# Changing a minibinder against a peptidase A2 domain

The surface covered by this binder, on a peptidase A2 domain-containing protein from Acidobacteriota, combined a hydrophobic strand, a neighbouring helix, a loop bearing tyrosine and proline, and an acidic loop. The 86-residue minibinder met it with its first two helices.

Target sequence: MRKRFDYRKIPDYTKPSKSWVKRPLLQVTLFNGAKHQVVISLVDSGADVFLFHSSIADRLGIDMKSEKPVSIDGIASGQPIEAYFHTVQLQVQDFPDKIEIQVGFTESDGVDGLLGQVGFFENYKITFERYRGCFWVEDRLS

Starting binder: SLIMKKLKDYRQKFENIREDAAIVIKEAKEDPASHNNALAQIFRRERHAKKLLREMEEIGDPVFAELMKEIRKLLKELAKADALFQ

Here is the predicted structure of the unmutated complex.
Amino acid sequence: MRKRFDYRKIPDYTKPSKSWVKRPLLQVTLFNGAKHQVVISLVDSGADVFLFHSSIADRLGIDMKSEKPVSIDGIASGQPIEAYFHTVQLQVQDFPDKIEIQVGFTESDGVDGLLGQVGFFENYKITFERYRGCFWVEDRLS
Amino acid sequence: SLIMKKLKDYRQKFENIREDAAIVIKEAKEDPASHNNALAQIFRRERHAKKLLREMEEIGDPVFAELMKEIRKLLKELAKADALFQ
């Protein structure tokens, strides 16, 4: 299965003015048993891992700090962040399958959601057509 | 003053969140196929609105009281919309 997604704007509410840069944003649903949360995430080939804000762990009923913290460098502005890794299921918008993944949760307010090399790019073929304002997601089962 | 500048900045951030939330909710009510997008957008806006409240609570200046009340009202509206679009 192969799906087209548009590049989208996402406002930066940490500033009075809005950011207008379009990015390859993908809606995913995270699951922990019967609990779920739909999130907007950046398709980021420069990220090593899945990374989400700790508020998502709260929505999923995950005790974030039950795991050991890991320091992660190279996210956005170069300040290291602390993340706690947990197993969840992920479903990409308009795709039928759920995949089991390891995701890092962080209290850093600068993180909206990252879909990184380990887990995401291992399971999906991604084609970026920035000049056309779109990207493509293809599962391995097609 | 510094406090009045902070109030102006917080109000602008709040108004951006409220405006975007209203658009998302209106579009989702008109098109059921957009419910999952709306859930994601509502969740993100709830997170940022709660952050504004925490920052103003940490400062503790009474000048923020009316804006904080408006933000709590928005958070109630977002929670209702979240339940509606599930």

The structures and binding effects described here, however plausible, were computed rather than measured. Each mutant was made from the best design so far, the incumbent, and compared with it. All changes were to the binder.

## 1. Ile17Arg + Gln86Ser

By the model's reckoning, Ile17Arg + Gln86Ser bound more weakly than the starting design. Binder Ile17, in helix 1, had rested against target Tyr13, while the binder's terminal Gln86 only grazed target His36. The mutant could not be placed reliably, but putting a charge where a hydrophobic contact had been may have hurt.

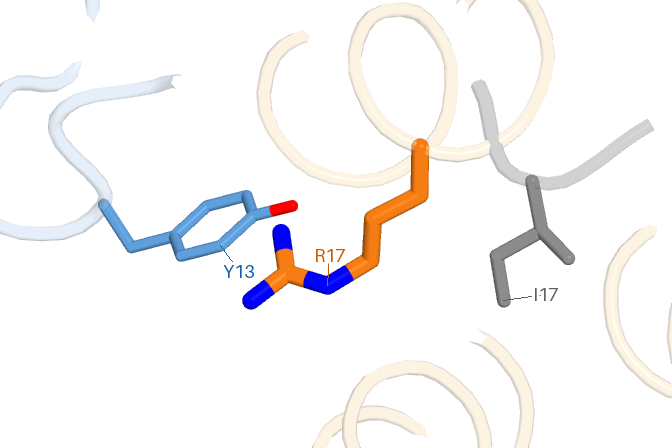
Ile17Arg beside target Tyr13, with the old side chain in gray, the new one in orange and the target in blue. Dashes in these pictures mark polar contacts in a single prediction; the text goes by what most predictions agree on, which may be fewer bonds.

## 2. Lys13Arg

Lys13Arg had higher predicted affinity and became the incumbent. Like lysine, this helix 1 arginine lay along target Thr14, Lys15 and Pro16, but its hydrogen bond moved from the backbone of Thr14 to that of Tyr13. Its broad guanidinium group may suit the loop's carbonyls better. Elsewhere, binder Asp82 gained a salt bridge to target Arg59, and binder Asn37 lost a backbone hydrogen bond to target Gln27.

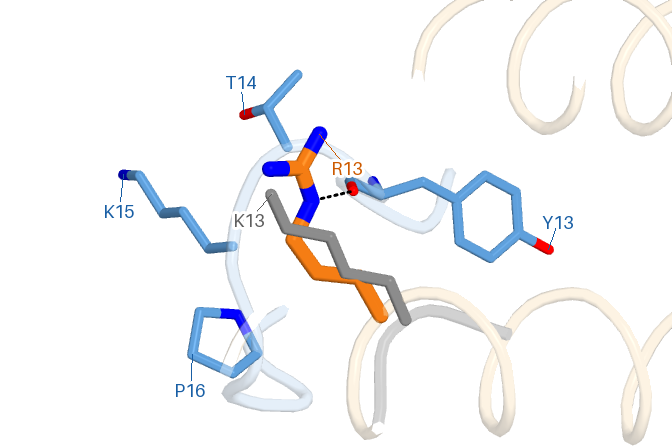
Lys13Arg with target Tyr13, Thr14, Lys15 and Pro16.

## 3. Asn16Gln + Arg47Tyr + His48Lys

Asn16Gln + Arg47Tyr + His48Lys behaved in the model as a severely compromised binder. Binder Asn16 had hydrogen-bonded to the backbone of target Pro16, and binder His48 had touched target Tyr13. Binder Arg47, in helix 2, had formed a salt bridge with target Asp112, which tyrosine cannot do, though any of the changes might have been responsible.

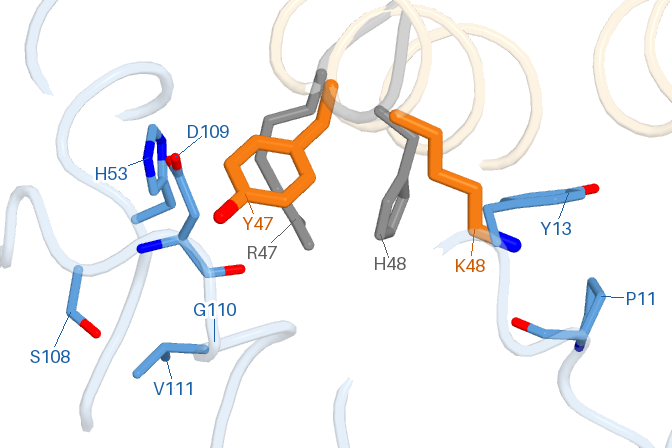
Arg47Tyr + His48Lys overlaid on the earlier pose, near target Tyr13, His53 and Asp109.

## 4. Asn37Gln + Phe43Tyr + His48Gln

Computed affinity fell sharply with Asn37Gln + Phe43Tyr + His48Gln, all in helix 2. Binder Asn37 had hydrogen-bonded to target Arg8, and binder Phe43 had nestled among target Gln37, Ser55, Ile56 and Arg59. An added hydroxyl may fit poorly there, but its effect could not be separated from those of the two glutamines.

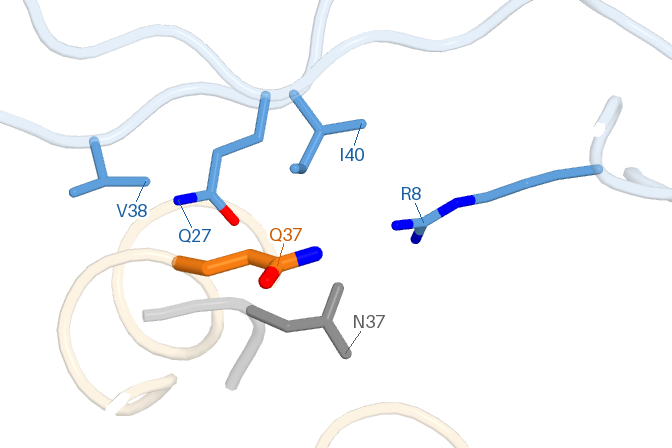
Asn37Gln with target Arg8, Gln27, Val38 and Ile40.

## 5. Leu39Ile + Arg44Gln + Arg47Glu

The predicted verdict on Leu39Ile + Arg44Gln + Arg47Glu was strongly destabilizing for binding. Binder Leu39 had only brushed target Gln37, whereas both arginines had paired with target Asp112. Removing one positive charge and reversing the other probably left helix 2 ill matched to the acidic loop.

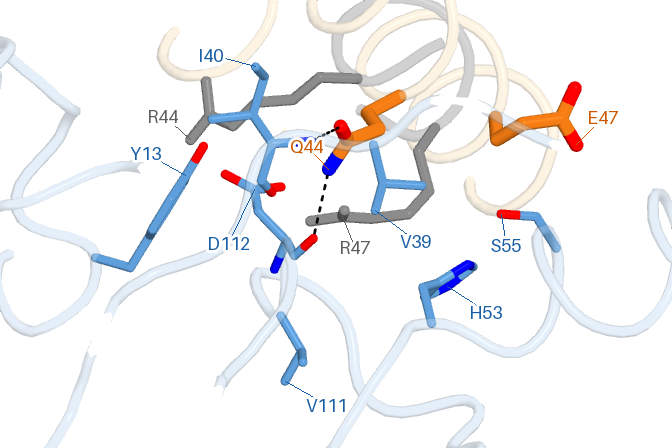
Arg44Gln + Arg47Glu near target Tyr13, His53 and Asp112.

## 6. Gln41Met

According to the prediction, Gln41Met bound about as well as the incumbent, which stayed. Both side chains reached from helix 2 to target Ile40, and binder Asn37 regained its backbone bond to target Gln27. A more hydrophobic partner for that isoleucine brought no clear gain here.

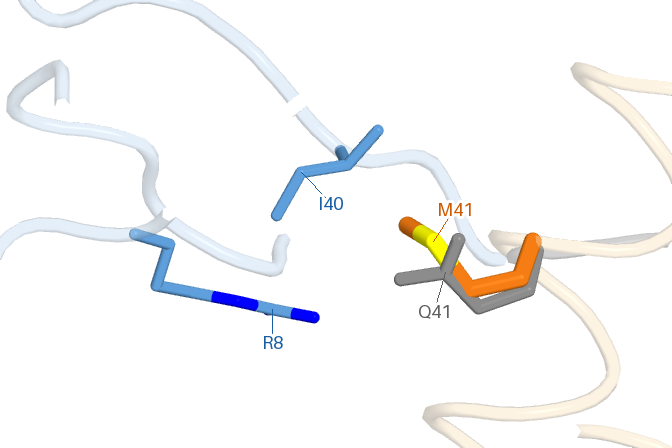
Gln41Met with target Arg8 and Ile40.

## 7. Ala40Met

The model rated Ala40Met a far weaker binder than the incumbent. Binder Ala40 had sat against the target strand at Val38, Val39 and Ile40. No dependable arrangement emerged for the mutant; helix 2 probably approached the strand too closely to admit a long side chain.

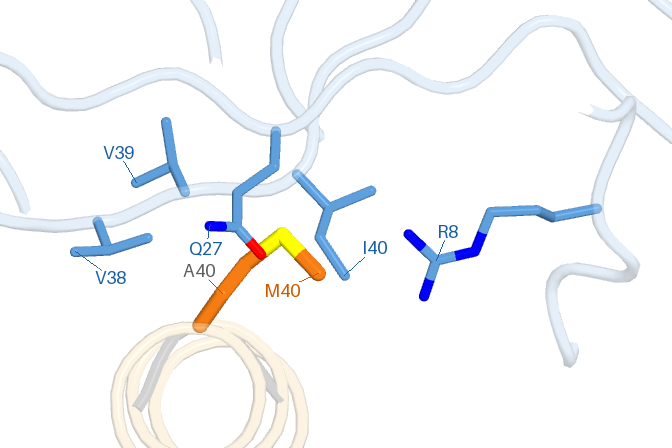
Ala40Met overlaid on the earlier pose, beside target Val38, Val39 and Ile40.

## 8. Arg13Thr + Asn16Gln + Arg47Trp

Arg13Thr + Asn16Gln + Arg47Trp had much lower predicted affinity. Each replaced residue had hydrogen-bonded to the target backbone, at Tyr13, Pro16 and Val111 respectively. Such bonds depend on reach and geometry, which the changes may have upset. Tryptophan also lacks the charge to pair with target Asp112.

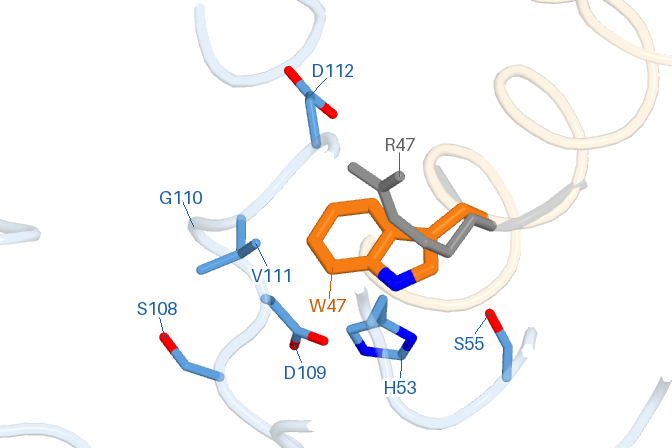
Arg47Trp overlaid on the earlier pose, near target His53, Val111 and Asp112.

## 9. Gln41Asp

Gln41Asp emerged from the calculation as a poorer binder. Glutamine and methionine had both lain against target Ile40. Aspartate is shorter and costly to strip of water, so it plausibly made a worse neighbour for that hydrophobic residue.

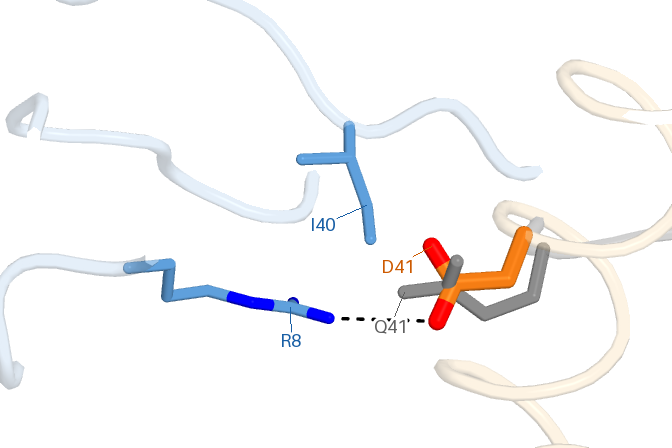
Gln41Asp with target Arg8 and Ile40.

## 10. Ile17Met + Leu39Phe

Predicted affinity went down with Ile17Met + Leu39Phe. Flexible methionine may have supported target Tyr13 less well than isoleucine had, or phenylalanine may have been too bulky where leucine skimmed target Gln37. Without a trustworthy structure, the cause remained open.

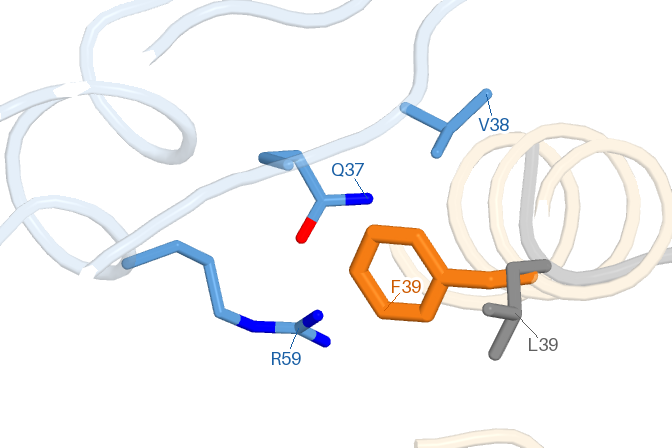
Leu39Phe overlaid on the earlier pose, with target Gln37, Val38 and Arg59.

## 11. Arg13His

Arg13His was computed to destabilize binding greatly. Arginine had stretched along target Thr14 to Pro16 and bonded to the loop's backbone, much as lysine had. Histidine, shorter and mostly uncharged, probably could not reproduce that reach.

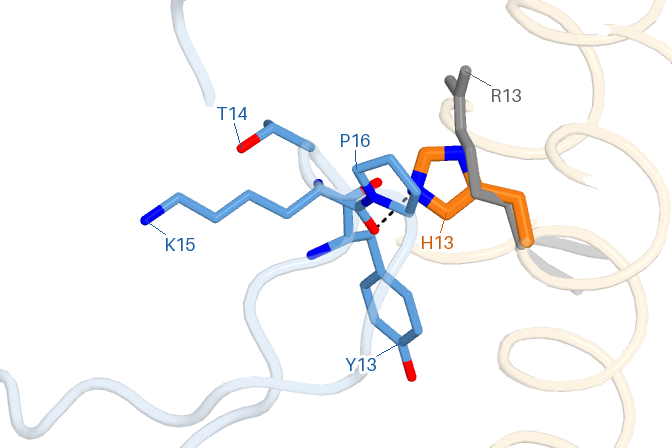
Arg13His with target Tyr13, Thr14, Lys15 and Pro16.

## 12. Arg13Ile + Phe43Leu + Arg47Lys

Arg13Ile + Phe43Leu + Arg47Lys was predicted to bind much like the incumbent and was not kept. It sat differently on the target, however. Binder Ile13 met target Lys9 and Trp20, binder Leu43 had no consistent partner, and binder Lys47 left the acidic loop and just reached target Tyr13. The tie therefore did not show that these changes were harmless in the original arrangement.

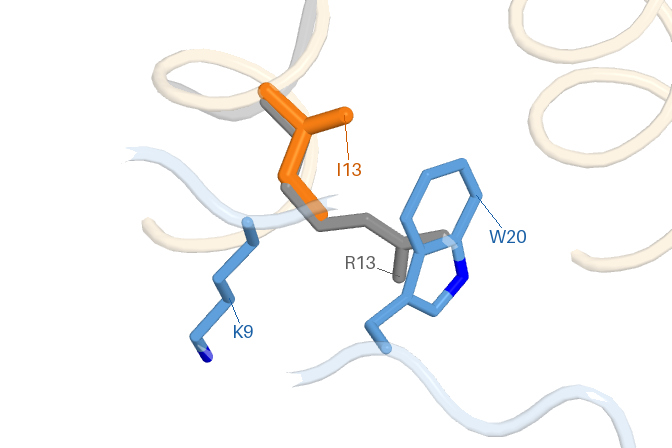
Arg13Ile near target Lys9 and Trp20, with the old binder overlaid on the new pose.

## 13. Lys51Glu

By the model's estimate, Lys51Glu was about as good a binder as the incumbent, which remained. The helix 2 lysine had formed a salt bridge with target Asp109, and glutamate stayed beside that residue despite their like charges. The contacts did not explain this tolerance, although water may have screened the pair.

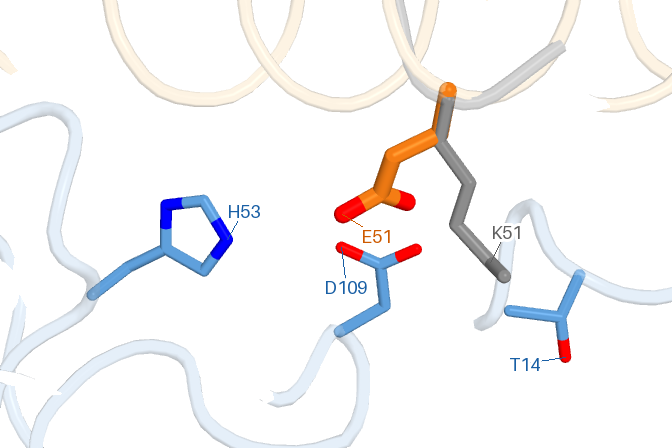
Lys51Glu with target Thr14, His53 and Asp109.

## 14. Arg44Ile

Arg44Ile had similar predicted affinity and was not carried forward. Arginine had touched target Ile10 and Tyr13, bonded to the backbone of target Pro11 and paired with target Asp112. Isoleucine instead leaned on target Ile40, a hydrophobic contact that perhaps offset those losses.

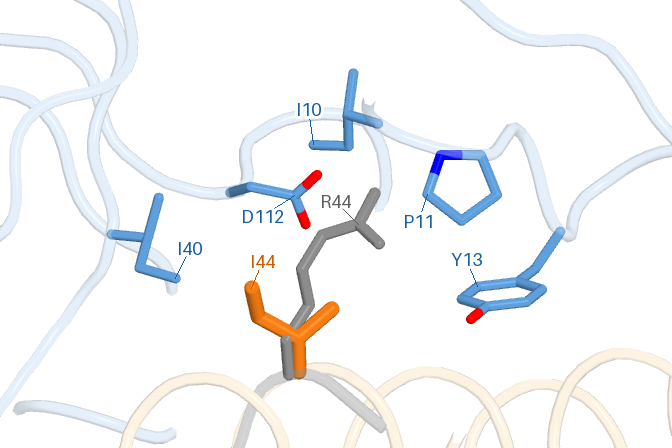
Arg44Ile with target Ile10, Pro11, Tyr13, Ile40 and Asp112.

## 15. Asn37Tyr + Arg45Trp + Lys73Glu

Asn37Tyr + Arg45Trp + Lys73Glu behaved in the model as a greatly improved binder and became the incumbent. Binder Tyr37 traded a hydrogen bond to target Arg8 for contact with target Ile40. Binder Trp45, like the arginine before it, both touched and hydrogen-bonded to target Tyr13. Position 73, in binder helix 3, had no lasting target contact before or after.

Binder Arg47 gained a salt bridge to target Asp109 and binder Arg44 settled against target Asp112, while binder Glu46 and Asp82 lost their bridges to target Arg59. The aromatic rings may have buried more nonpolar surface, but no change was tested alone.

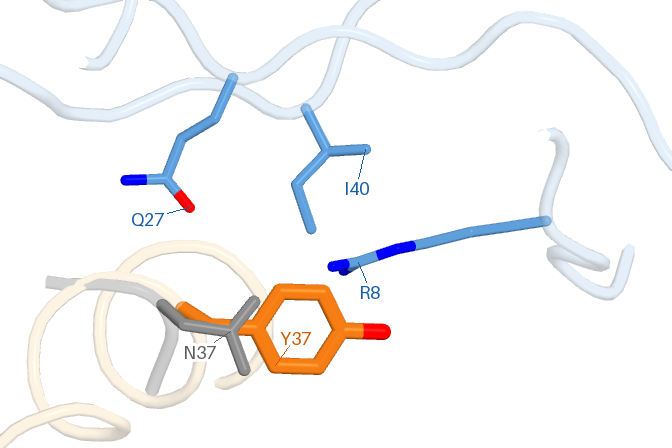
Asn37Tyr with target Arg8, Gln27 and Ile40.

## 16. Asp9Tyr + Gln12Phe + Ile17Trp

Modelled affinity dropped steeply with Asp9Tyr + Gln12Phe + Ile17Trp. In binder helix 1, Asp9 and Gln12 had contacted target Pro16, and Ile17 had met target Tyr13. Large rings may have crowded this loop, though the mutant's placement was too uncertain to tell.

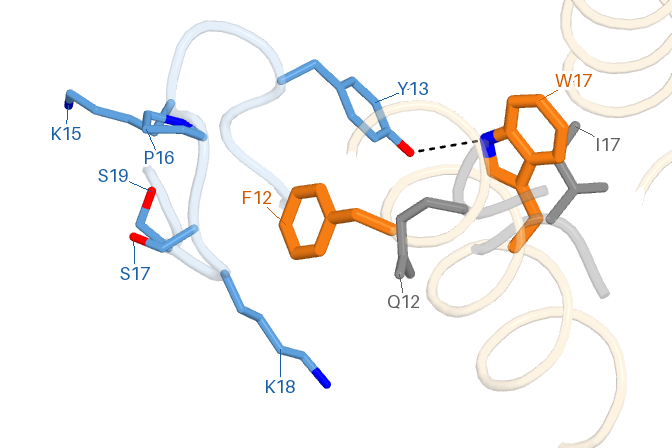
Gln12Phe + Ile17Trp near target Tyr13, Pro16 and Lys18.

## 17. Asp9Val + Gln41Met

Asp9Val + Gln41Met was predicted to stabilize binding and became the incumbent. Binder Val9 kept the contact with target Pro16, now with a nonpolar side chain, and binder Met41 reached target Ile10 as well as Ile40. Binder Arg44 moved its hydrogen bond from the backbone of target Pro11 to that of Ile40, and binder His48 gained one to target Asp112. Since Gln41Met alone had been neutral, the gain may have come from valine, or from methionine in its new surroundings.

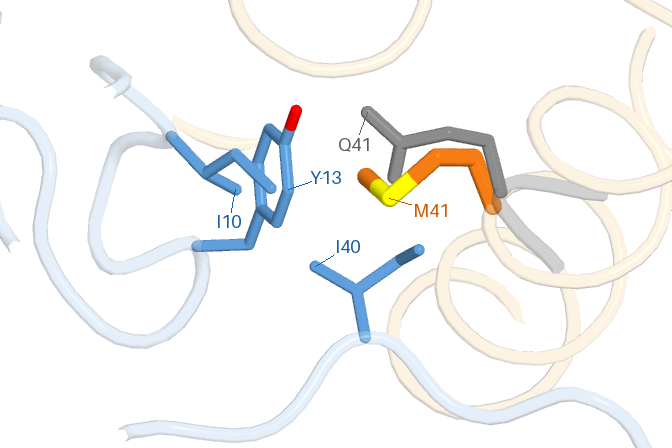
Gln41Met with target Ile10, Tyr13 and Ile40.

## What this target wants from a binder

Mutant 17 was the best design overall and was predicted to bind far better than the start. It carried Asp9Val + Lys13Arg + Asn37Tyr + Gln41Met + Arg45Trp + Lys73Glu.

Final binder: SLIMKKLKVYRQRFENIREDAAIVIKEAKEDPASHNYALAMIFRWERHAKKLLREMEEIGDPVFAELMKEIRELLKELAKADALFQ

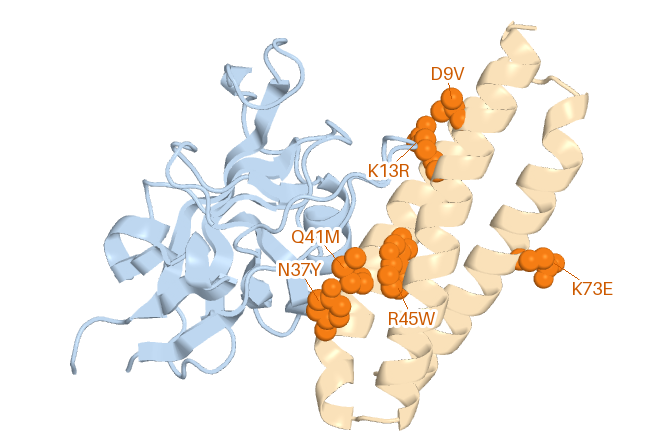
The final complex, with the target pale blue, the binder pale orange and side chains that differ from the start as orange spheres.

The predictions favored a binder that surrounded target Tyr13, using Ile17, Trp45 and His48. Along the same target loop, they preferred arginine at binder position 13, a long donor to the backbone, and accepted a compact valine at 9. Against the target strand, they favored a small Ala40 on the binder, with its larger Tyr37 and Met41 covering target Ile40. Binder Phe43 met the target helix, and binder Arg47 answered the acidic loop. Every mutant replacing either fared much worse or shifted position, although all carried other changes too.

The predictions argued against bulk at binder position 40, aspartate at 41, histidine at 13, and several large rings together on helix 1. Mutants replacing binder Ile17 also consistently lost ground, though none isolated it. Not every salt bridge needed keeping, since those of binder Arg44 and Lys51 could each be given up with little change in predicted binding.